Minibinder variants against (S)-ureidoglycine aminohydrolase cupin domain-containing protein

The target is the (S)-ureidoglycine aminohydrolase cupin domain-containing protein from Micrococcaceae, or possibly one domain of it.

Target sequence: MSHSTEPKTPTTAPTLPGGATVDVAALKLAHTPVAPEQNGGDHPTTGAVGLGVLAGAKFGVWEMSTGTMFDVEAEEIFIVIEGRGQVVIDPFGGLPKQAVDLLPGTLMRLSEGMKTTWTITETLRKVYVTPDNSTAATSSDRQQQ

Starting binder sequence: NNLELDEDGYPTDEELHKRFIPFYIGRIKTFKELSDDEENAATLEEILEKLKNGTETDEDSRTYYRISKKVREENGFSQ

The two are predicted to dock like this:
């Protein structure tokens, strides 16, 4: 039997019930390589686990190994708990190109559709919160009538 | 692949633009492999042409993200 056991996505991590805790720094995250079109150098890998939903927002933990990755972002806030790097955001919302240093304690907001370039120099782990609206429940201009 | 950098050590605007074109192409390829939704595929292609022409708006980028993310999430991709 093959020893390799790639986890199925989405993650099977338990939803965090009221009163429970998890040590987000100690979680073991299975990584996969970024897609070839995302690789900006050094073939980084990412991993994530969802931890639940609160008030219509899903939250969890995400991690990226060293290297450079291109992405288009979700609406999100996150806080870095480990690691080091930088994210560059293409001009968006009338703002010019931005570069943000990422260190433990950095809290950042991303707007949906931002084009980003992540350059990670020490494997970075973040706790994220993002809207749970994958159902397009607000296609409301036609369906709510 | 080393990014072309400006004086402050950030990728130039031209470099960023060049790098996202292959990204969009790759996401469109994945979308077509995972879905038979020809209307949304055509929308993604139209937005790619706007990116190439420098006329993509923020709302185009959001639309691109929403279309491509939905099919990727349904098929187990994290992003």
């Amino acid at each position: 039997m093959s020893h390799s056991t790639e986890p199925k996505t989405p993650t099977t991590a338990p939803t965090l019930p009221g009163g429970a805790t998890v040590d987000v720094a100690a979680l073991k995250l299975a990584h996969t390589p970024v897609a070839p079109e995302q690789n900006g150098g050094d073939h980084p890998t990412t991993g994530a686990v969802g931890l639940g939903v609160l008030a219509g927002a899903k939250f969890g933990v995400w991690e990226m190994s060293t290297g450079t990755m291109f992405d288009v972002e979700a609406e999100e806030i996150f806080i870095v708990i480990e690691g080091r790097g930088q994210v560059v955001i293409d001009p968006f919302g009338g703002l010019p190109k931005q570069a943000v240093d990422l260190l433990p304690g950095t809290l950042m907001r991303l707007s949906e559709g931002m084009k980003t370039t992540w350059t990670i120099t020490e494997t970075l782990r973040k706790v994220y919160v993002t809207p749970d609206n994958s159902t397009a429940a607000t296609s409301s201009d036609r369906q709510q009538q | 692949n080393n990014l072309e950098l400006d004086e402050d050590g950030y990728p130039t605007d031209e470099e960023l633009h060049k790098r996202f074109i292959p990204f969009y192409i790759g996401r469109i390829k994945t979308f077509k492999e995972l879905s038979d939704d020809e209307e949304n595929a055509a929308t993604l292609e139209e937005i790619l042409e706007k990116l190439k022409n420098g006329t993509e708006t923020d709302e185009d980028s959001r639309t691109y993200y929403r279309i491509s993310k939905k099919v990727r999430e349904e098929n187990g991709f994290s992003q």

All structures and changes in binding described here are computed predictions rather than measurements.

The first variant changes binder phenylalanine 20 to tyrosine and aspartate 58 to asparagine. In simulations of the complex, it binds far less favorably than the starting design, which remains the current lead. Phe20, in the first helix, lies against target Phe70, Asp71, Val72 and Lys115. Binder Asp58, in the third helix, rests on target Phe92 and hydrogen bonds to the backbone of Gly93. The variant cannot be placed reliably on the target. The added hydroxyl may not fit, or the lost charge may matter, but the effects cannot be separated.

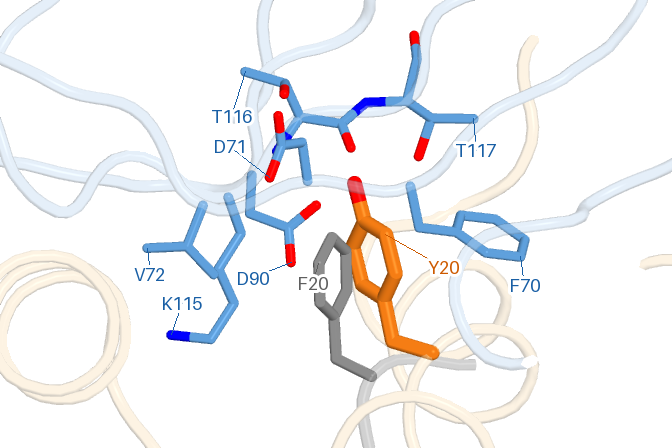
Phenylalanine 20 to tyrosine, overlaid on the earlier pose near target Phe70, Asp71, Val72 and Lys115, with the old side chain gray, the new one orange and target residues blue. In every panel, a dashed line is a polar contact in that particular model; the description keeps to bonds found in a majority of the models.

Changing serine 61 to tyrosine, in the binder's third helix, probably impairs binding severely. The serine sits against target Gly113 and hydrogen bonds to its backbone, whereas the tyrosine variant has no dependable bound structure. Such a close approach to the target's main chain likely leaves no room for an aromatic ring. Ser61 stays.

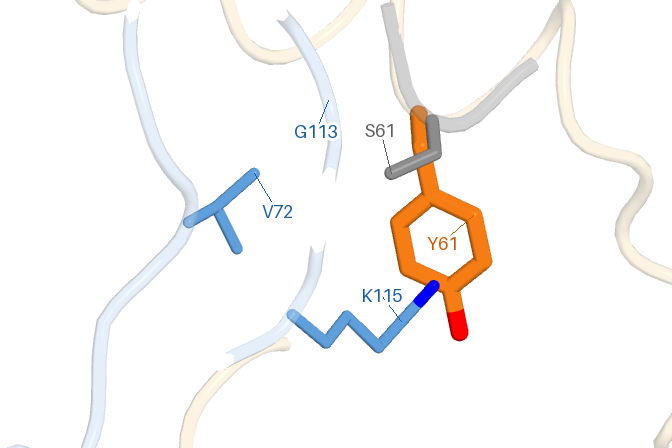
Serine 61 to tyrosine, overlaid on the earlier pose near target Val72, Gly113 and Lys115.

Assuming the binder's tyrosine 10 changes to isoleucine, the complex is predicted to be far more stable. This loop residue keeps its contact with target Ala99 but trades Gln86 for Val88 and Lys97. Elsewhere, binder Leu16 gains a contact with target Thr117, and binder Phe20 loses one with target Val72. A compact, branched hydrocarbon plausibly fits better against valine, alanine and the nonpolar stem of a lysine. This variant becomes the current lead.

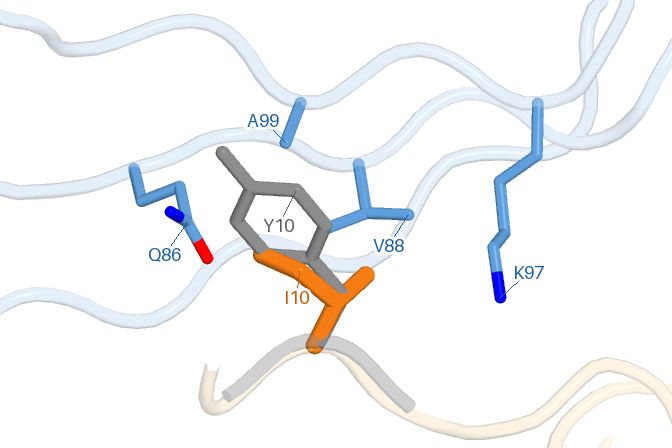
Tyrosine 10 to isoleucine, with target Gln86, Val88, Lys97 and Ala99.

For the binder in complex with the target, isoleucine 10 to tyrosine together with threonine 12 to serine is predicted to reduce affinity sharply. Tyr10 returns to target Gln86 and gives up Val88 and Lys97, while either residue at loop position 12 only grazes target Lys97. Gains elsewhere, including a salt bridge from binder Asp6 to that lysine, do not compensate. Position 10 is the likelier cause, since the previous variant tests it alone. Neither change is kept.

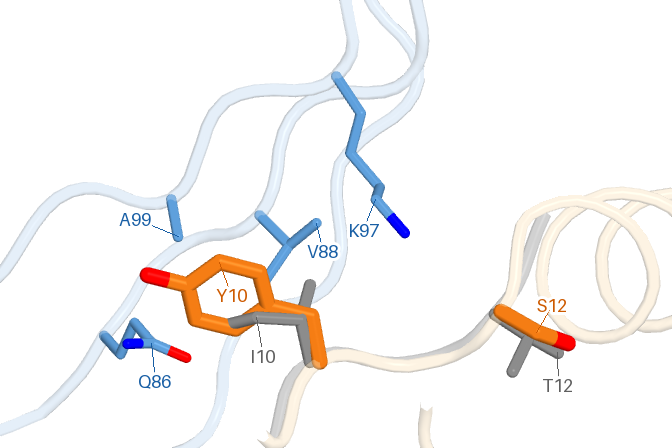
Isoleucine 10 to tyrosine and threonine 12 to serine, with target Gln86, Val88, Lys97 and Ala99.

Changing phenylalanine 23 to tyrosine and tyrosine 65 to alanine in the binder should make binding tighter. In the first helix, Tyr23 keeps the ring contacts with target Gln38, Phe70, Asp71 and Val72, loses Glu37, and adds hydrogen bonds to Asp71 and the backbone of Val72. In the third helix, Ala65 largely withdraws from target Val72, Glu73, Ala74 and Glu112, which the tyrosine covers. Binder Lys69 gains a salt bridge to target Asp71, binder Ser61 hydrogen bonds to target Lys115, and binder Phe20 regains target Val72. This variant alone cannot show which change is responsible, and both pass into the current lead.

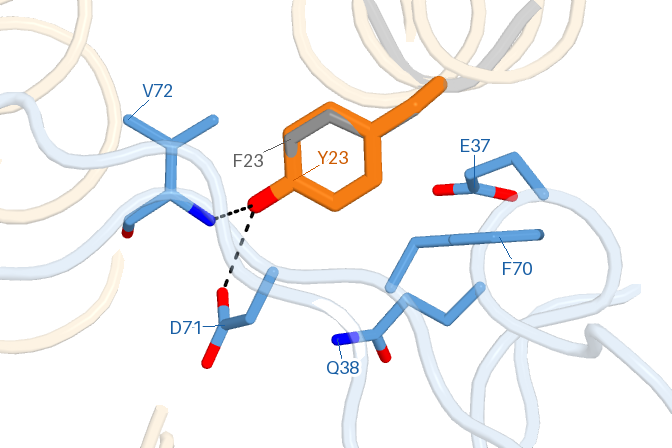
Phenylalanine 23 to tyrosine, with target Glu37, Gln38, Phe70, Asp71 and Val72.

In simulations, the variant returning binder tyrosine 23 to phenylalanine binds about as favorably as the current lead. The ring keeps its packing but loses the hydrogen bonds, and binder Arg27 exchanges a hydrogen bond to target Gln38 for a salt bridge with Glu37. The hydroxyl therefore seems dispensable. That points to Ala65 as the main source of the preceding gain, perhaps because a small side chain lets its neighbors settle against the target. The current lead keeps Tyr23.

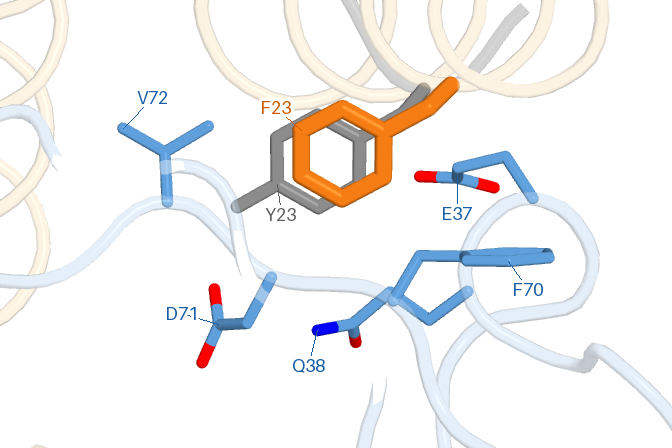
Tyrosine 23 to phenylalanine, with target Glu37, Gln38, Phe70, Asp71 and Val72.

Changing leucine 16 to threonine, in the binder's first helix, probably impairs binding greatly. Leucine lies against target Asp90 and Thr117, and with threonine no convincing complex emerges. Threonine is shorter, more polar and less suited to a helix, so it may both leave a gap and unsettle the backbone. Leu16 is retained.

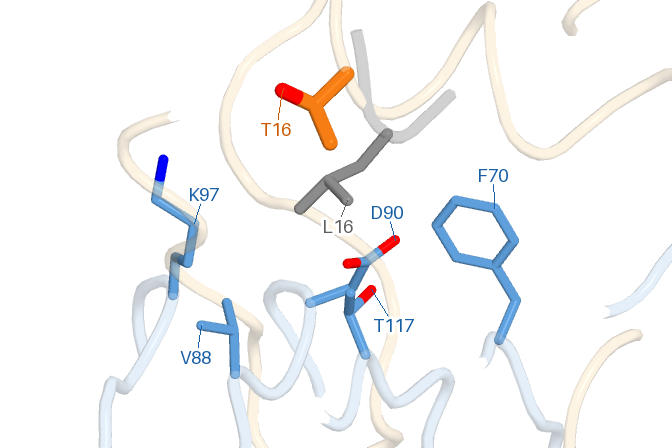
Leucine 16 to threonine, overlaid on the earlier pose near target Phe70, Val88, Asp90, Lys97 and Thr117.

If the binder changes leucine 3 to tyrosine and tyrosine 23 to asparagine, the complex is expected to be far less stable. In the opening loop, Tyr3 keeps the leucine's contact with target Phe70 and adds Gly40. Binder Asn23, however, only skims the target and loses the tyrosine's packing and hydrogen bonds. A new salt bridge from binder Arg27 to target Asp71 does not make up the difference. Loss of the ring at 23 is a plausible cause, though neither change is tested alone. Both are dropped.

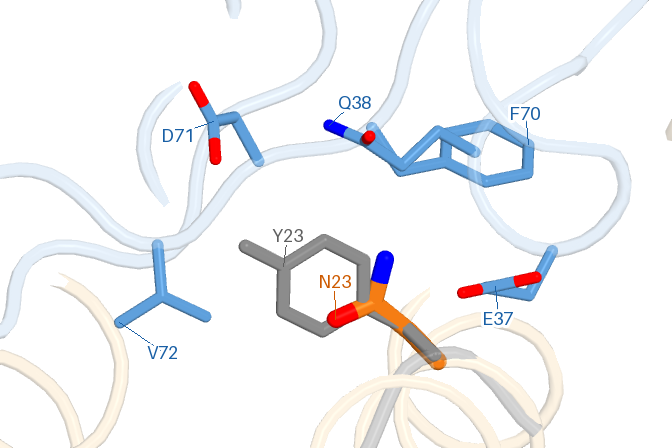
Tyrosine 23 to asparagine, with target Glu37, Gln38, Phe70, Asp71 and Val72.

For the binder in complex with the target, arginine 66 to histidine is predicted to be roughly affinity-neutral. The arginine, in the third helix, hardly reaches target Glu112, while histidine forms a hydrogen bond to it. That bond may be worth little more than the bonds to water it replaces. The current lead is unchanged.

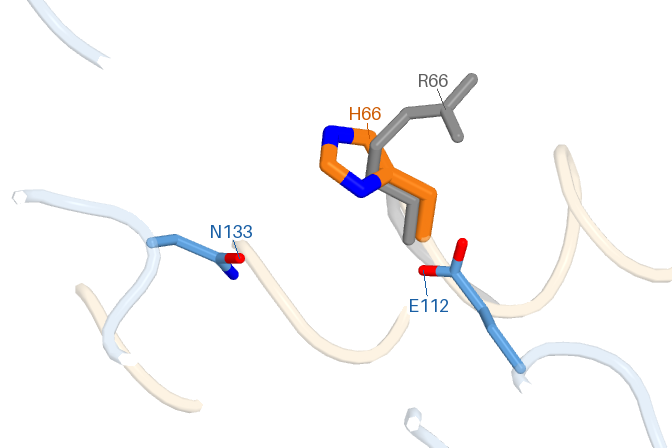
Arginine 66 to histidine, with target Glu112 and Asn133.

Changing phenylalanine 20 to glutamate in the binder should make binding much weaker. The ring nestles among target Phe70, Asp71, Val72 and Lys115, and without it the binder's placement becomes uncertain. Glutamate removes a broad nonpolar surface and would bring a negative charge near target Asp71, either of which could explain the loss. Phe20 stays.

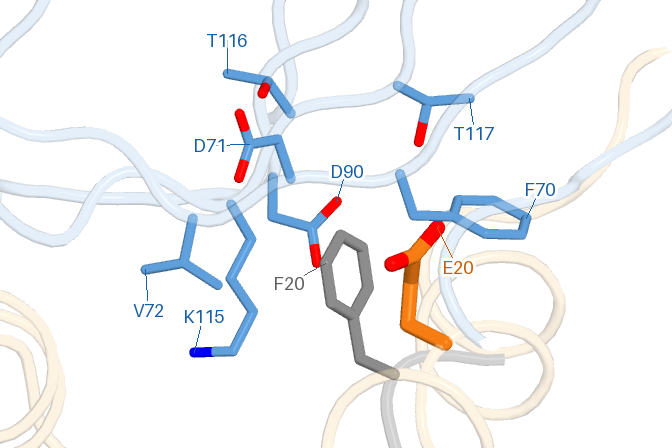
Phenylalanine 20 to glutamate, overlaid on the earlier pose near target Phe70, Asp71, Val72 and Lys115.

In the modelled complex, the variant changing binder arginine 27 to asparagine binds about as favorably as the current lead. Arg27, in the first helix, leans on target Gln38 and hydrogen bonds to it, while asparagine only brushes Glu37 and Val72. Binder Tyr23 picks up target Glu37, and binder Leu16 and Phe20 lose some packing. The arginine's charge and reach appear unnecessary, but with no clear gain the change is not kept.

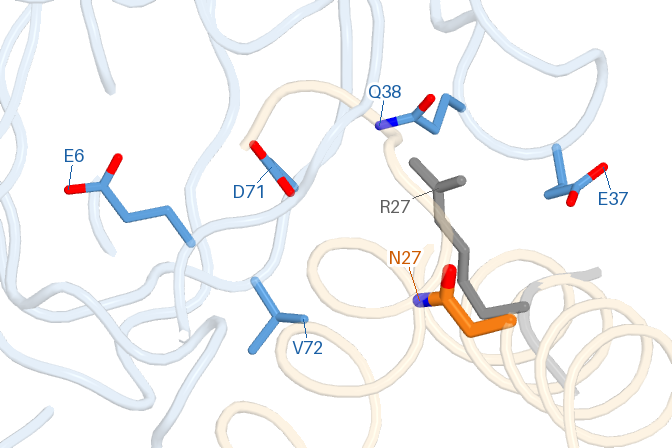
Arginine 27 to asparagine, with target Glu37, Gln38, Asp71 and Val72.

Changing binder arginine 62 to serine and phenylalanine 77 to tyrosine probably makes little difference to binding. In the third helix, Ser62 preserves the arginine's contact with target Glu112 and adds a hydrogen bond to it, while binder Ser61 loses its bond to target Lys115. These shifts may offset each other. Neither ring at loop position 77 makes lasting contact with the target. The current lead stands.

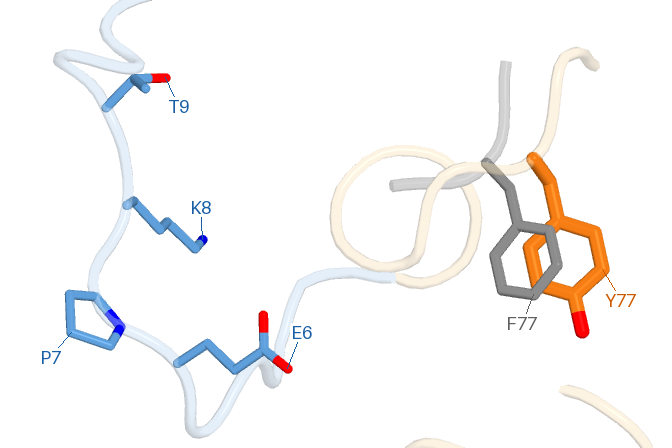
Phenylalanine 77 to tyrosine, with target Glu6, Pro7, Lys8 and Thr9.

Assuming the binder changes leucine 16 to tyrosine and arginine 62 to glutamate, the complex is predicted to be far less stable. In the current lead, Leu16 meets target Asp90 and Thr117, and binder Arg62 meets target Glu112. The variant gives no trustworthy arrangement to compare. Tyrosine may be too bulky, and glutamate may be repelled by target Glu112, so either or both could be responsible. Neither is carried forward.

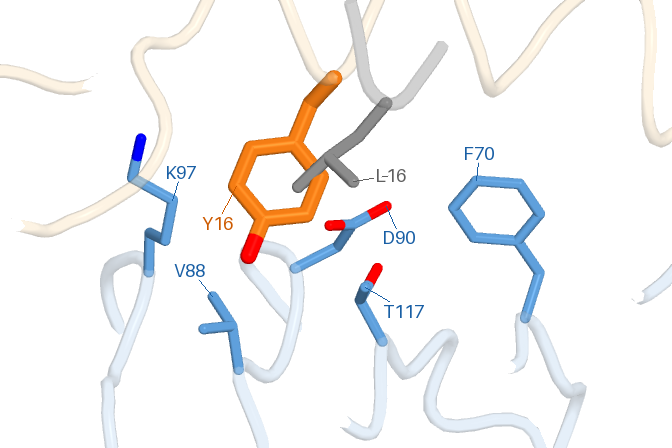
Leucine 16 to tyrosine, with target Phe70, Val88, Asp90, Lys97 and Thr117.

For the bound design, arginine 27 to glycine is predicted to be a strongly affinity-reducing change. It removes the side chain that engages target Gln38, and the binder finds no well-defined position. That contact does not explain the result, since asparagine also gives it up and is tolerated. More likely, the flexibility of glycine destabilizes the first helix. Arg27 remains.

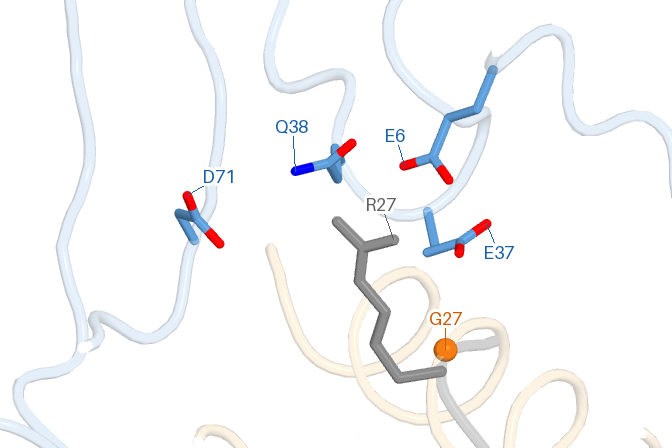
Arginine 27 to glycine, overlaid on the earlier pose near target Glu37, Gln38 and Asp71.

Changing glutamate 73 to serine in the binder should leave binding about the same. The glutamate, in the third helix, forms a salt bridge with target Lys58 and a hydrogen bond with Asn133, whereas serine scarcely reaches the lysine. These polar contacts seem to add little overall, perhaps because water competes for them. The current lead keeps the glutamate.

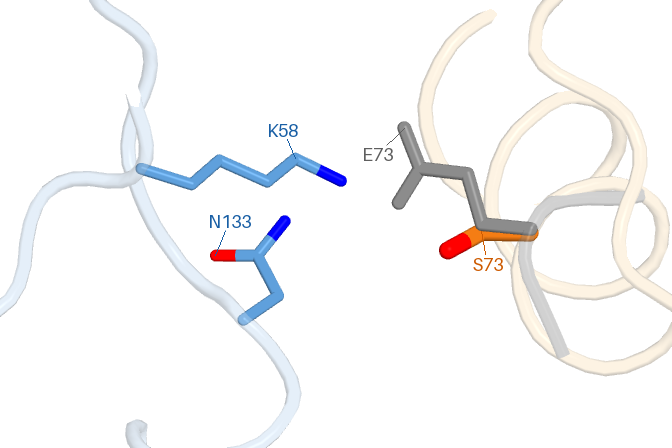
Glutamate 73 to serine, with target Lys58 and Asn133.

In simulations of the complex, the variant changing binder lysine 70 to glutamate binds about as favorably as the current lead. Both side chains at this third-helix position make only glancing contact with target Asn133, which probably explains why reversing the charge matters so little. The change is not adopted.

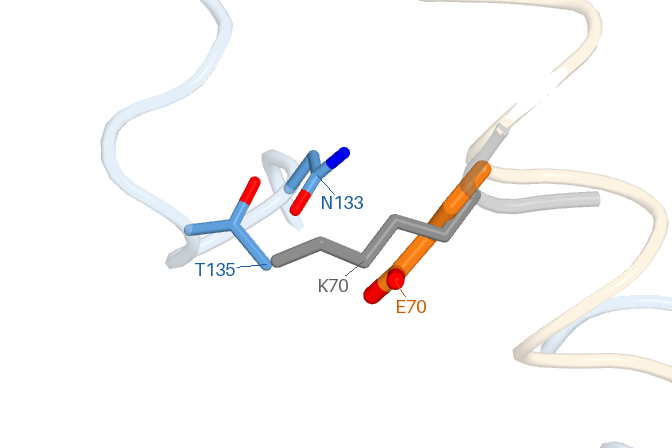
Lysine 70 to glutamate, with target Asn133 and Thr135.

The best design overall carries tyrosine 10 to isoleucine, phenylalanine 23 to tyrosine and tyrosine 65 to alanine. It is predicted to bind far more favorably than the starting design, and its interface is modelled with confidence.

Final binder sequence: NNLELDEDGIPTDEELHKRFIPYYIGRIKTFKELSDDEENAATLEEILEKLKNGTETDEDSRTYARISKKVREENGFSQ

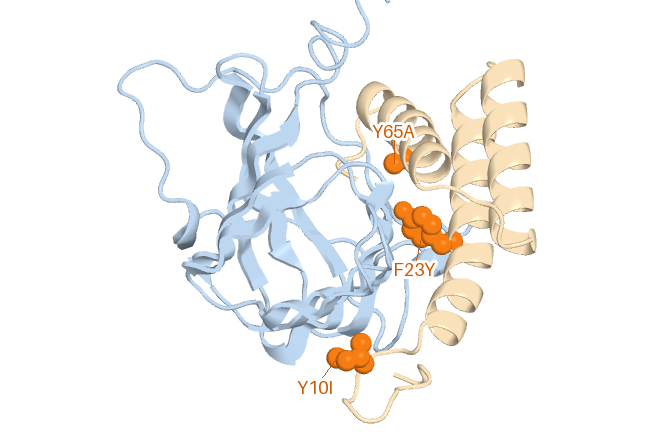
The whole final complex, with the target pale blue, the binder pale orange and the side chains that differ from the start as orange spheres.

Against this target, the predictions favor well-fitted nonpolar side chains on the binder's first helix and the loop before it. These are isoleucine at 10 against target Val88, Lys97 and Ala99, leucine at 16 against target Asp90 and Thr117, and aromatic rings over target Phe70, Asp71 and Val72, with phenylalanine at 20 and either phenylalanine or tyrosine at 23. On the third helix they favor small residues, namely serine at 61 beside target Gly113 and, by inference, alanine at 65. The modelled interface also has salt bridges from binder Asp13 to target Lys97 and from binder Glu56 to target Lys115, although no variant tests them.

The predictions tolerate asparagine at binder position 27, serine at 62 or 73, histidine at 66, glutamate at 70 and tyrosine at 77, so a polar contact gained or lost is a poor guide by itself. They disfavor tyrosine at 10 or 61, threonine at 16, glutamate at 20 and glycine at 27. Tyrosine at 3, 16 or 20, asparagine at 23 or 58, and glutamate at 62 call for caution, though each appears only in a pair of changes predicted to weaken binding.